How does a binder grip a surface where exposed backbone, charged side chains and greasy patches lie side by side? Polar groups that give up water need new partners, while nonpolar groups need a close fit. The target here is a RidA family protein from Dermacoccaceae, and the binder is a nanobody.

Target sequence: MKATISWWDLADTGQTIDSLRRQLEHDGVTEWSKVSGLRVKIWISDPTTDRWGAVMLWDDYADQADTPPNRAAQLIGSPATMRFTADVELIVEGPGEKGLS

Starting nanobody: QVQLQESGGGLVQAGGSLRLSCAASEHDSSIQAAGWFRQAPGKEREFVAAIDWIDGPTYYADSVKGRFTISRDNAKRTQYLQMSSLKPEDTAVYYCAASRFFLAPNPLAKVNYWGQGTQVTVSS

The two are predicted to dock like this:
């Protein structure tokens, strides 16, 4: 299993955390739920650094280059500021509530 | 462990063209960026071109813009460097590179895997 983390610095891009959140709520998640080998995609933001991003967990067989167009990259008009992938060693589910909605 | 193998180097006249290939020994779904560096005799290794393996954008050193084109074939685990309008100053050993990191605007600021190099010689 692999974990991929990506970030966009939003400074001078014409997008904000609010604009990207609205687009995500409106249209953008359904295609990701159908991606082969994707276990979870978590969208993240940090208003103190003006950043938007995602964390993704992948099965080892997954083809990360064969995914839906990245909506944030399309709206921002640039590729991610940073993206990296690491090996997942272990996952433990805690007693917390599932989901964010 | 991914191993990178370059091919397609050689001797070419100025104004000519070459296509370099770089194949990975196995599929590695963690690769985020790939590209090429070159090193001329007595000089430091310099960036030539990179591709965002996931999203597709390409990046070039100023000295090669408009003359070189990087591309990839994900199914074949192969990246390509099409070199056109070659100049004697393009003479170097060309190294392919791949990374688990993508960083803009310097996509290959960190490199995890290097090829062994292929010689390109451009005669006047």
């Amino acid at each position: 299993m692999k974990a991929t983390i990506s970030w966009w610095d939003l400074a001078d891009t014409g997008q904000t955390i609010d604009s990207l959140r609205r687009q995500l709520e409106h249209d953008g998640v359904t295609e990701w739920s159908k991606v082969s080998g994707l276990r979870v995609k978590i969208w993240i933001s940090d208003p103190t650094t003006d950043r938007w991003g995602a964390v993704m967990l992948w099965d080892d067989y997954a083809d990360q280059a064969d995914t839906p167009p990245n909506r944030a990259a399309q709206l921002i008009g640039s590729p991610a500021t940073m993206r990296f992938t690491a090996d997942v060693e272990l996952i433990v589910e805690g007693p917390g509530e599932k989901g964010l909605s | 462990q991914v191993q990178l193998q370059e091919s397609g180097g050689g001797l070419v006249q100025a104004g000519g063209s070459l296509r370099l290939s770089c194949a990975a020994s196995e599929h590695d779904s963690s690769i985020q960026a790939a590209g090429w560096f070159r090193q001329a005799p007595g000089k430091e290794r310099e960036f030539v071109a990179a591709i965002d393996w996931i999203d597709g954008p390409t990046y070039y050193a100023d000295s090669v813009k408009g003359r070189f084109t990087i591309s990839r074939d994900n199914a074949k685990r192969t990246q390509y460097l099409q070199m056109s309008s070659l100049k004697p100053e393009d003479t170097a050993v060309y190294y392919c590179a791949a990374s688990r990191f993508f960083l803009a605007p310097n996509p290959l600021a960190k490199v995890n895997y290097w090829g062994q190099g292929t010689q390109v010689t451009v005669s006047s």

Numbering runs sequentially along each chain, not by an antibody scheme. Structures and outcomes alike are computed predictions, with nothing measured at the bench. Every swap is made in the binder, and each round is compared with the current lead, initially the starting nanobody.

## Round 1: positions 54 and 59

Q: In CDR2, Ile54 packs against target Gln64, Ala65 and Arg83, while Tyr59 grazes target Pro79. What does I54D+Y59M do?

A: The modelled interface deteriorates sharply, leaving no reliable pose. Putting a charge in place of isoleucine's nonpolar packing may be costly, but the methionine could share the blame.

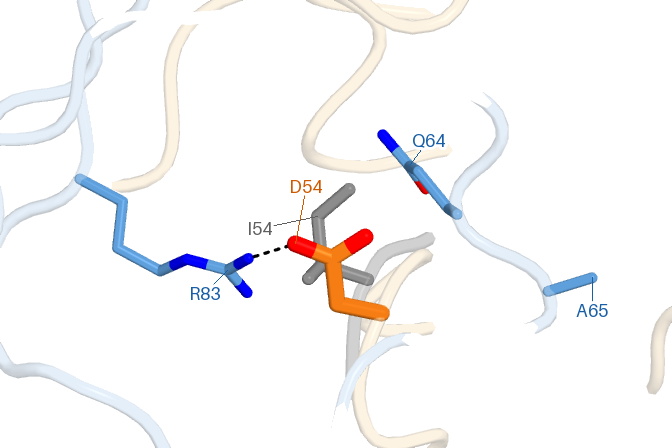
The I54D swap near target Gln64, Ala65 and Arg83, with the old side chain gray, the new one orange and target residues blue. The close-ups each come from a single predicted structure, whose polar contacts are dashed; the text counts only contacts that most of the models share.

## Round 2: positions 28 and 32

Q: In CDR1, Asp28 has no lasting contact, whereas Gln32 hydrogen-bonds to target Gln64, Arg83 and Thr85 and packs against Arg83 and Phe84. How does D28T+Q32E fare?

A: Again the modelled interface deteriorates badly, and the binder cannot be placed with confidence. Glutamate cannot donate hydrogen bonds as glutamine's amide does, making Q32E the likelier, though unproven, cause.

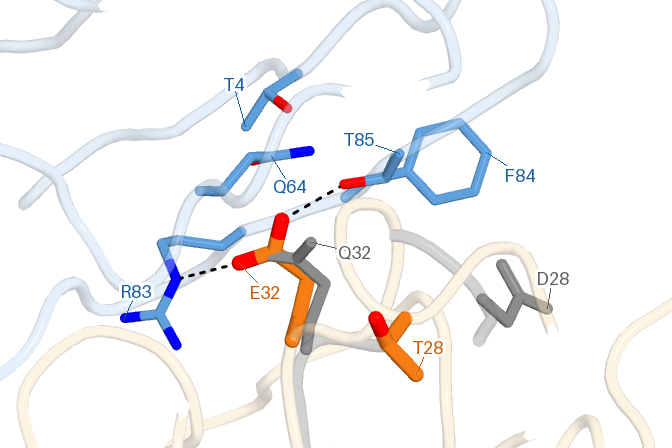
D28T+Q32E, with target Gln64, Arg83, Phe84 and Thr85.

## Round 3: position 30

Q: Ser30 in CDR1 rests against target Thr85. What happens with the larger ring of S30H?

A: The modelled interface holds about level, so serine stays. Histidine packs on target Lys2, Thr85 and Ala86 and hydrogen-bonds to Asp87. However, binder Gln32 loses its bond to target Gln64, and binder Arg100 its backbone bond to Thr85. Gains and losses may cancel.

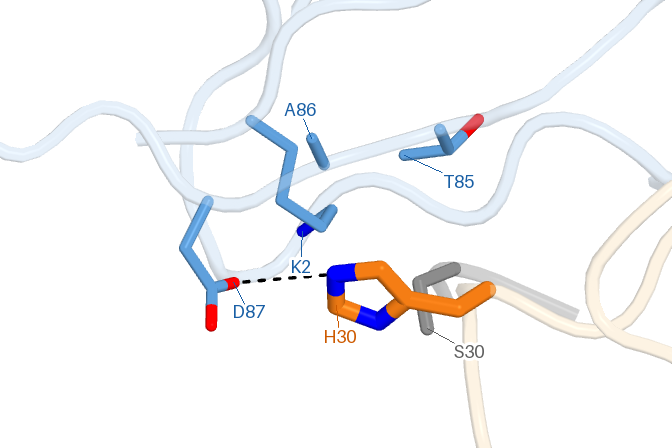
S30H beside target Lys2, Thr85, Ala86 and Asp87.

## Round 4: position 57

Q: Pro57 in CDR2 packs against target Pro79. How does the site respond to P57Y?

A: The modelled interface improves, and this design becomes the current lead. Tyrosine covers target Ser78 as well as Pro79. Aromatic rings often sit well against proline, and the broader contact probably explains the gain.

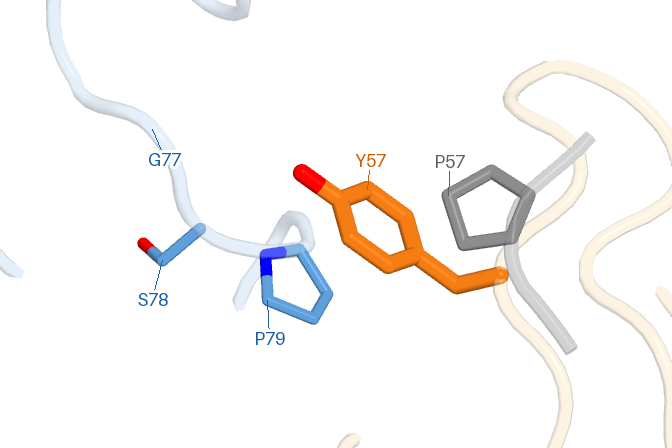
P57Y at the target loop of Gly77, Ser78 and Pro79.

## Round 5: position 52

Q: Asp52 in CDR2 forms a salt bridge with target Arg83. D52E keeps the charge and adds a methylene, so what follows?

A: The modelled interface deteriorates, and aspartate is retained. Glutamate still bridges to Arg83, so the contacts offer little explanation. Perhaps the longer, more flexible chain fits less comfortably.

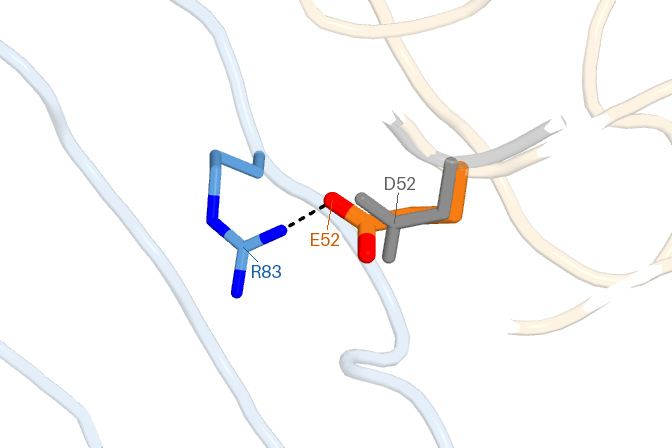
D52E with target Arg83.

## Round 6: position 53

Q: Trp53 in CDR2 only brushes target Ala65. What comes of exchanging aromatics with W53Y?

A: The modelled interface deteriorates severely, with no dependable pose. So light a contact cannot readily explain this. Tryptophan may instead support the shape of the binder's own loop.

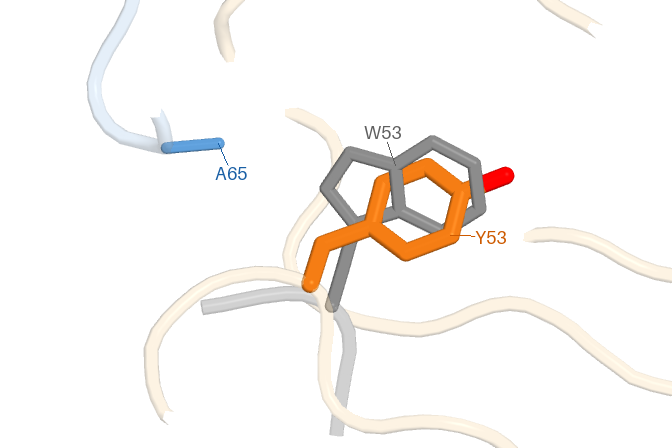
W53Y near target Ala65.

## Round 7: position 101

Q: Phe101 in CDR3 lies against target Phe84. Where does F101L take the design?

A: The modelled interface improves, and leucine joins the current lead. It packs on both Met82 and Phe84 of the target, while binder Gln32 picks up a backbone hydrogen bond to Arg83. A smaller, branched side chain may settle into this greasy patch more easily than a flat ring.

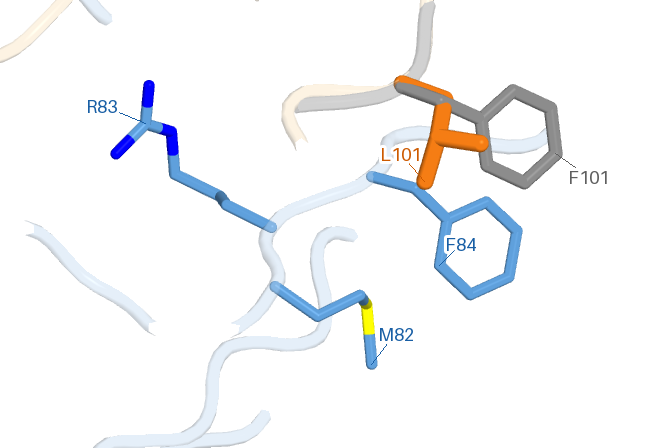
F101L among target Met82, Arg83 and Phe84.

## Round 8: positions 29 and 55

Q: Ser29 in CDR1 now just skims target Gln64, and Asp55 in CDR2 forms a salt bridge with target Arg83. What is the effect of S29N+D55E?

A: With this pair the modelled interface improves, and both swaps carry forward. Asn29 hydrogen-bonds to the backbone of target Asp59 and Ala62, and through its own backbone to Gln64. Binder His27 also engages this loop. Glu55 gives up the salt bridge and only grazes the target. An amide suits exposed backbone, so Asn29 plausibly drives the gain, though neither swap is tested alone.

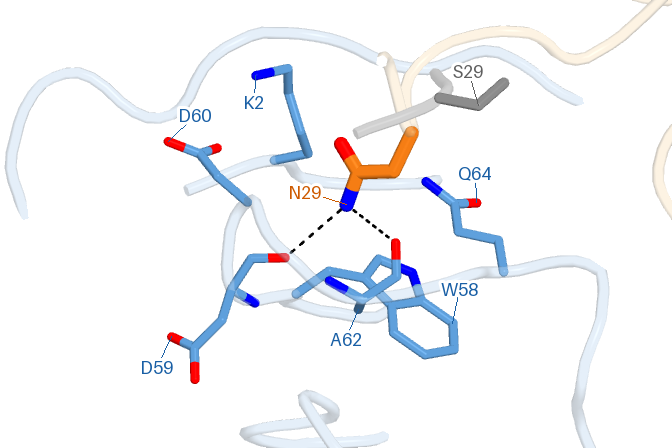
S29N with target Asp59, Asp60, Ala62 and Gln64.

## Round 9: positions 57 and 101

Q: Tyr57 packs on target Ser78 and Pro79 and now hydrogen-bonds to the Ser78 backbone, while Leu101 touches target Phe84. What does restoring the originals with Y57P+L101F do?

A: The modelled interface deteriorates, so the current lead stands. Proline keeps only Pro79, and phenylalanine still meets Phe84. Backbone bonds from binder Ser30 and Gln32 also vanish. The result agrees with rounds 4 and 7 without apportioning the loss.

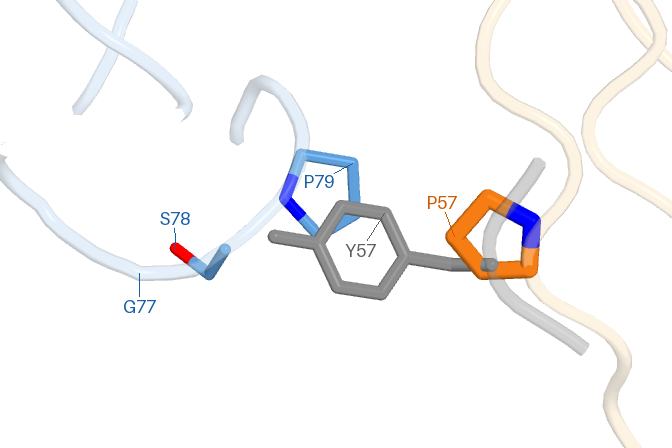
Y57P beside target Gly77, Ser78 and Pro79.

## Round 10: positions 52 and 55

Q: Asp52 pairs with target Arg83, while Glu55 lightly touches target Asn70, Ala73 and Arg83. What if D52S+E55D rearranges the acids?

A: The modelled interface deteriorates steeply, and both swaps are dropped. Asp55 regains its salt bridge, but Ser52 hardly reaches Arg83. Since earlier leads tolerate Asp55, losing Asp52 is the likelier cause. A bridge from another position appears to be no substitute.

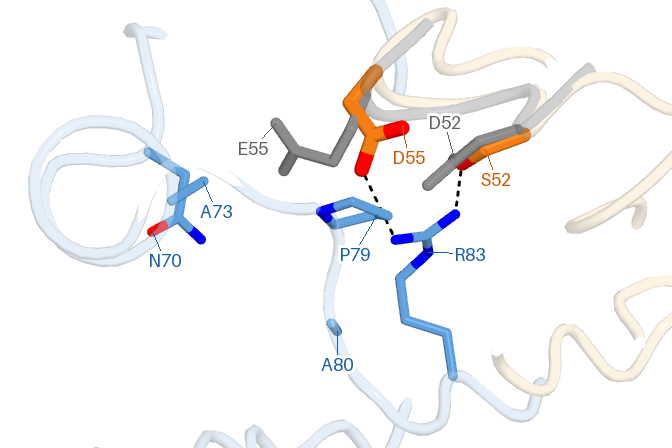
D52S+E55D around target Arg83, with Asn70 and Ala73.

## Round 11: position 104

Q: Ala104 in CDR3 makes a backbone-to-backbone hydrogen bond with target Thr81. What does A104Y change?

A: The modelled interface is essentially unchanged, and alanine remains. Tyrosine keeps the bond and packs on target Pro79 and Thr81, but binder Tyr57 loses its bond to Ser78 and binder Phe102 its contact with Ala80. The ring seems to trade one contact for another.

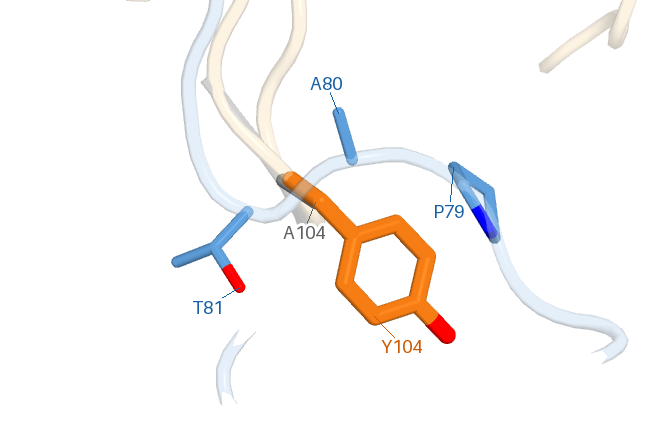
A104Y near target Pro79, Ala80 and Thr81.

## Round 12: positions 30 and 59

Q: Ser30 packs on target Lys2 and Thr85, with a backbone hydrogen bond to Thr85, and Tyr59 grazes target Pro79. How does S30G+Y59F turn out?

A: The modelled interface improves, making this the current lead. Gly30 makes only faint contact, but neighbouring Asn29 gains hydrogen bonds to target Lys2 and the Asp60 backbone. Phe59 now packs on Pro79. Glycine may let CDR1 settle, or the ring may fit better without its hydroxyl; the paired swaps leave the credit open.

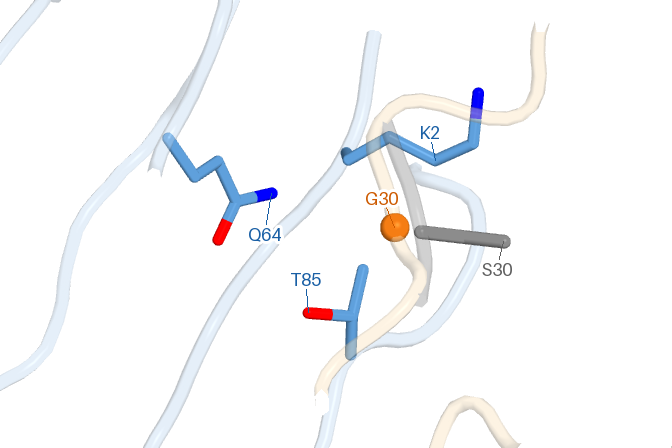
S30G with target Lys2, Gln64 and Thr85.

## Round 13: position 59

Q: Phe59 leans on target Pro79. What happens when F59N puts a small amide there?

A: The modelled interface deteriorates, so phenylalanine stays. Asparagine finds no steady partner, binder Tyr57 loses its bond to target Ser78, and binder Phe102 leaves target Ala80. The ring probably both covers Pro79 and steadies nearby aromatics.

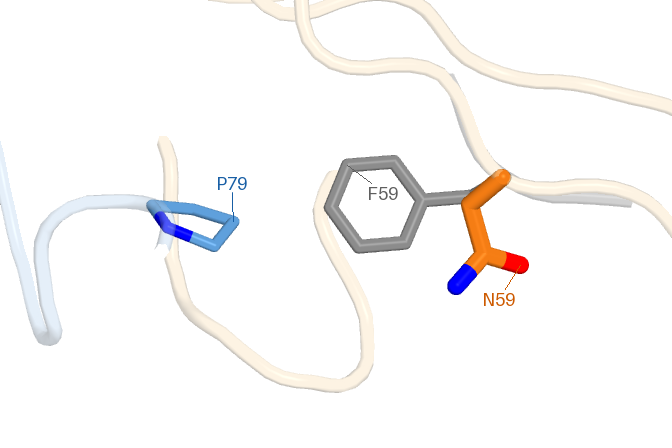
F59N near target Pro79.

## Round 14: position 57

Q: Tyr57 spans target Ser78 and Pro79 and bonds to the Ser78 backbone. How does Y57T, which also offers a hydroxyl, compare?

A: Threonine is set aside, as the modelled interface deteriorates. It scarcely reaches Pro79 and makes no bond to Ser78. Like proline, it probably lacks the reach and breadth of tyrosine.

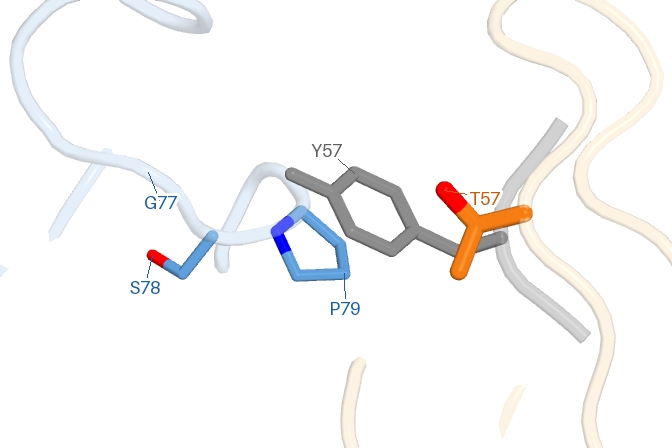
Y57T against target Gly77, Ser78 and Pro79.

## Round 15: position 30

Q: Gly30 makes only glancing contact with target Gln64 and Thr85. What does G30L bring?

A: The modelled interface deteriorates greatly, and glycine is kept. Leucine packs on target Lys2 and Thr85, but binder Asn29 loses its bonds to Asp59 and Gln64. Histidine was tolerated here before Asn29 arrived, so the trouble may be disturbing that neighbour rather than size alone.

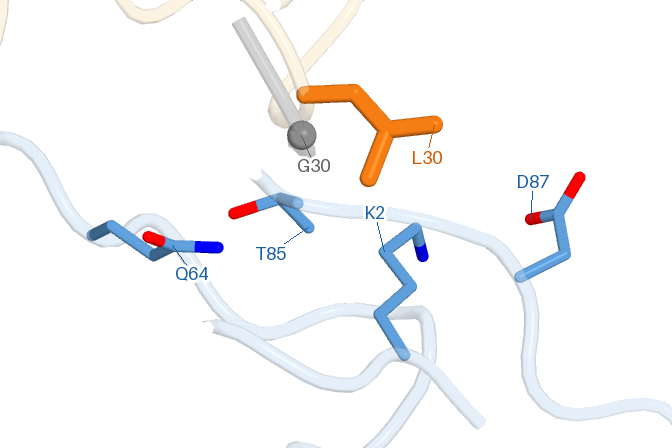
G30L among target Lys2, Gln64, Thr85 and Asp87.

## Round 16: positions 100 and 101

Q: Arg100 in CDR3 forms a salt bridge with target Asp87 and a backbone bond with Thr85, but lies against the like-charged Lys2. Leu101 packs on target Met82 and Phe84. What results from R100T+L101I?

A: The modelled interface deteriorates heavily, and neither swap is kept. Thr100 retains only the backbone bond, and Ile101 only Phe84. Relieving the repulsion apparently fails to repay the lost salt bridge and packing, though either swap could dominate.

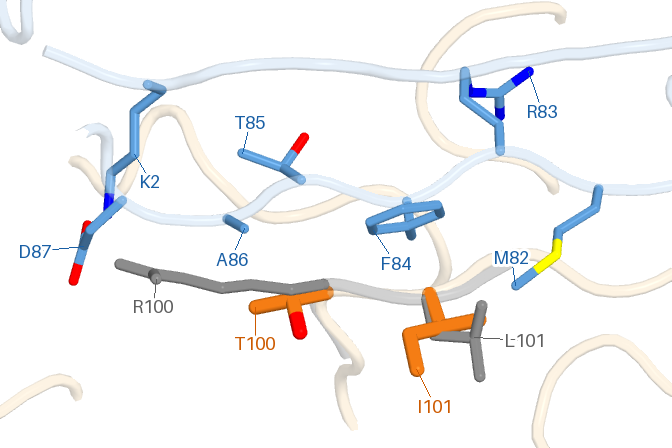
R100T+L101I along target Met82, Phe84, Thr85 and Asp87, with Lys2.

## Round 17: positions 32 and 55

Q: Gln32 hydrogen-bonds to target Gln64 and Thr85 and packs on Arg83 and Phe84, while Glu55 sits at the fringe of Arg83. What does Q32K+E55H do?

A: The modelled interface deteriorates drastically, and no credible pose emerges. Lysine brings positive charge near Arg83, while histidine removes a nearby acid. Together with round 2, this suggests that position 32 needs its neutral amide, although neither round isolates it.

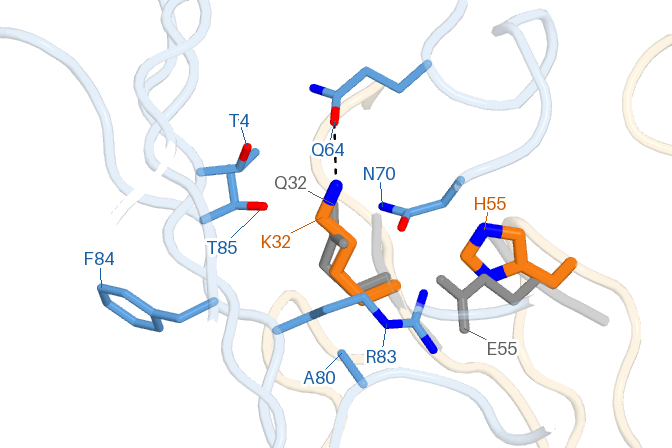
Q32K+E55H with target Gln64, Arg83, Phe84 and Thr85.

## What this target wants

The best design is the lead from round 12, carrying S29N+S30G+D55E+P57Y+Y59F+F101L. Its modelled interface is confidently placed and improves greatly on the start.

Final nanobody: QVQLQESGGGLVQAGGSLRLSCAASEHDNGIQAAGWFRQAPGKEREFVAAIDWIEGYTFYADSVKGRFTISRDNAKRTQYLQMSSLKPEDTAVYYCAASRLFLAPNPLAKVNYWGQGTQVTVSS

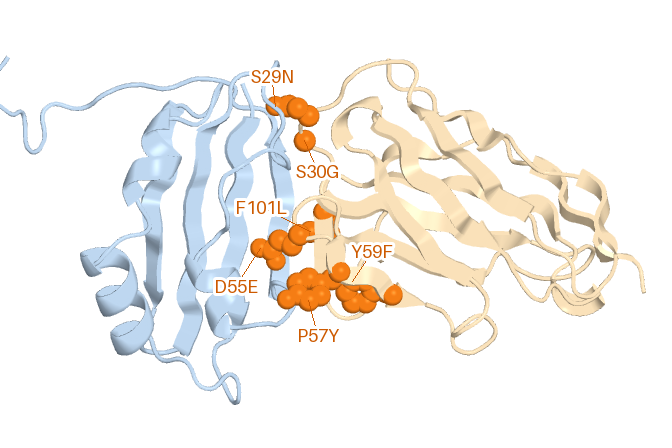
The whole final complex, with the target pale blue, the binder pale orange and side chains that differ from the start as orange spheres.

The predictions favor a CDR3 that pairs backbone to backbone with the target strand, through binder Arg100, Phe102 and Ala104. Arg100 also supplies a positive charge for target Asp87, while Leu101 and Leu103 cover the nonpolar patch of Met82 and Phe84.

In CDR2, they favor a short acid at 52 for target Arg83, tryptophan at 53, nonpolar Ile54, and aromatics at 57 and 59 around target Pro79. In CDR1, they favor amides at 29 and 32 to satisfy the target's loop and strand, with glycine at 30. Support for several of these choices comes only from paired swaps.

The predictions discourage charges at 32 or 54, lengthening or removing the acid at 52, small polar residues at 57 or 59, and leucine beside Asn29. Added contacts are worth little when they displace the hydrogen bonds around them.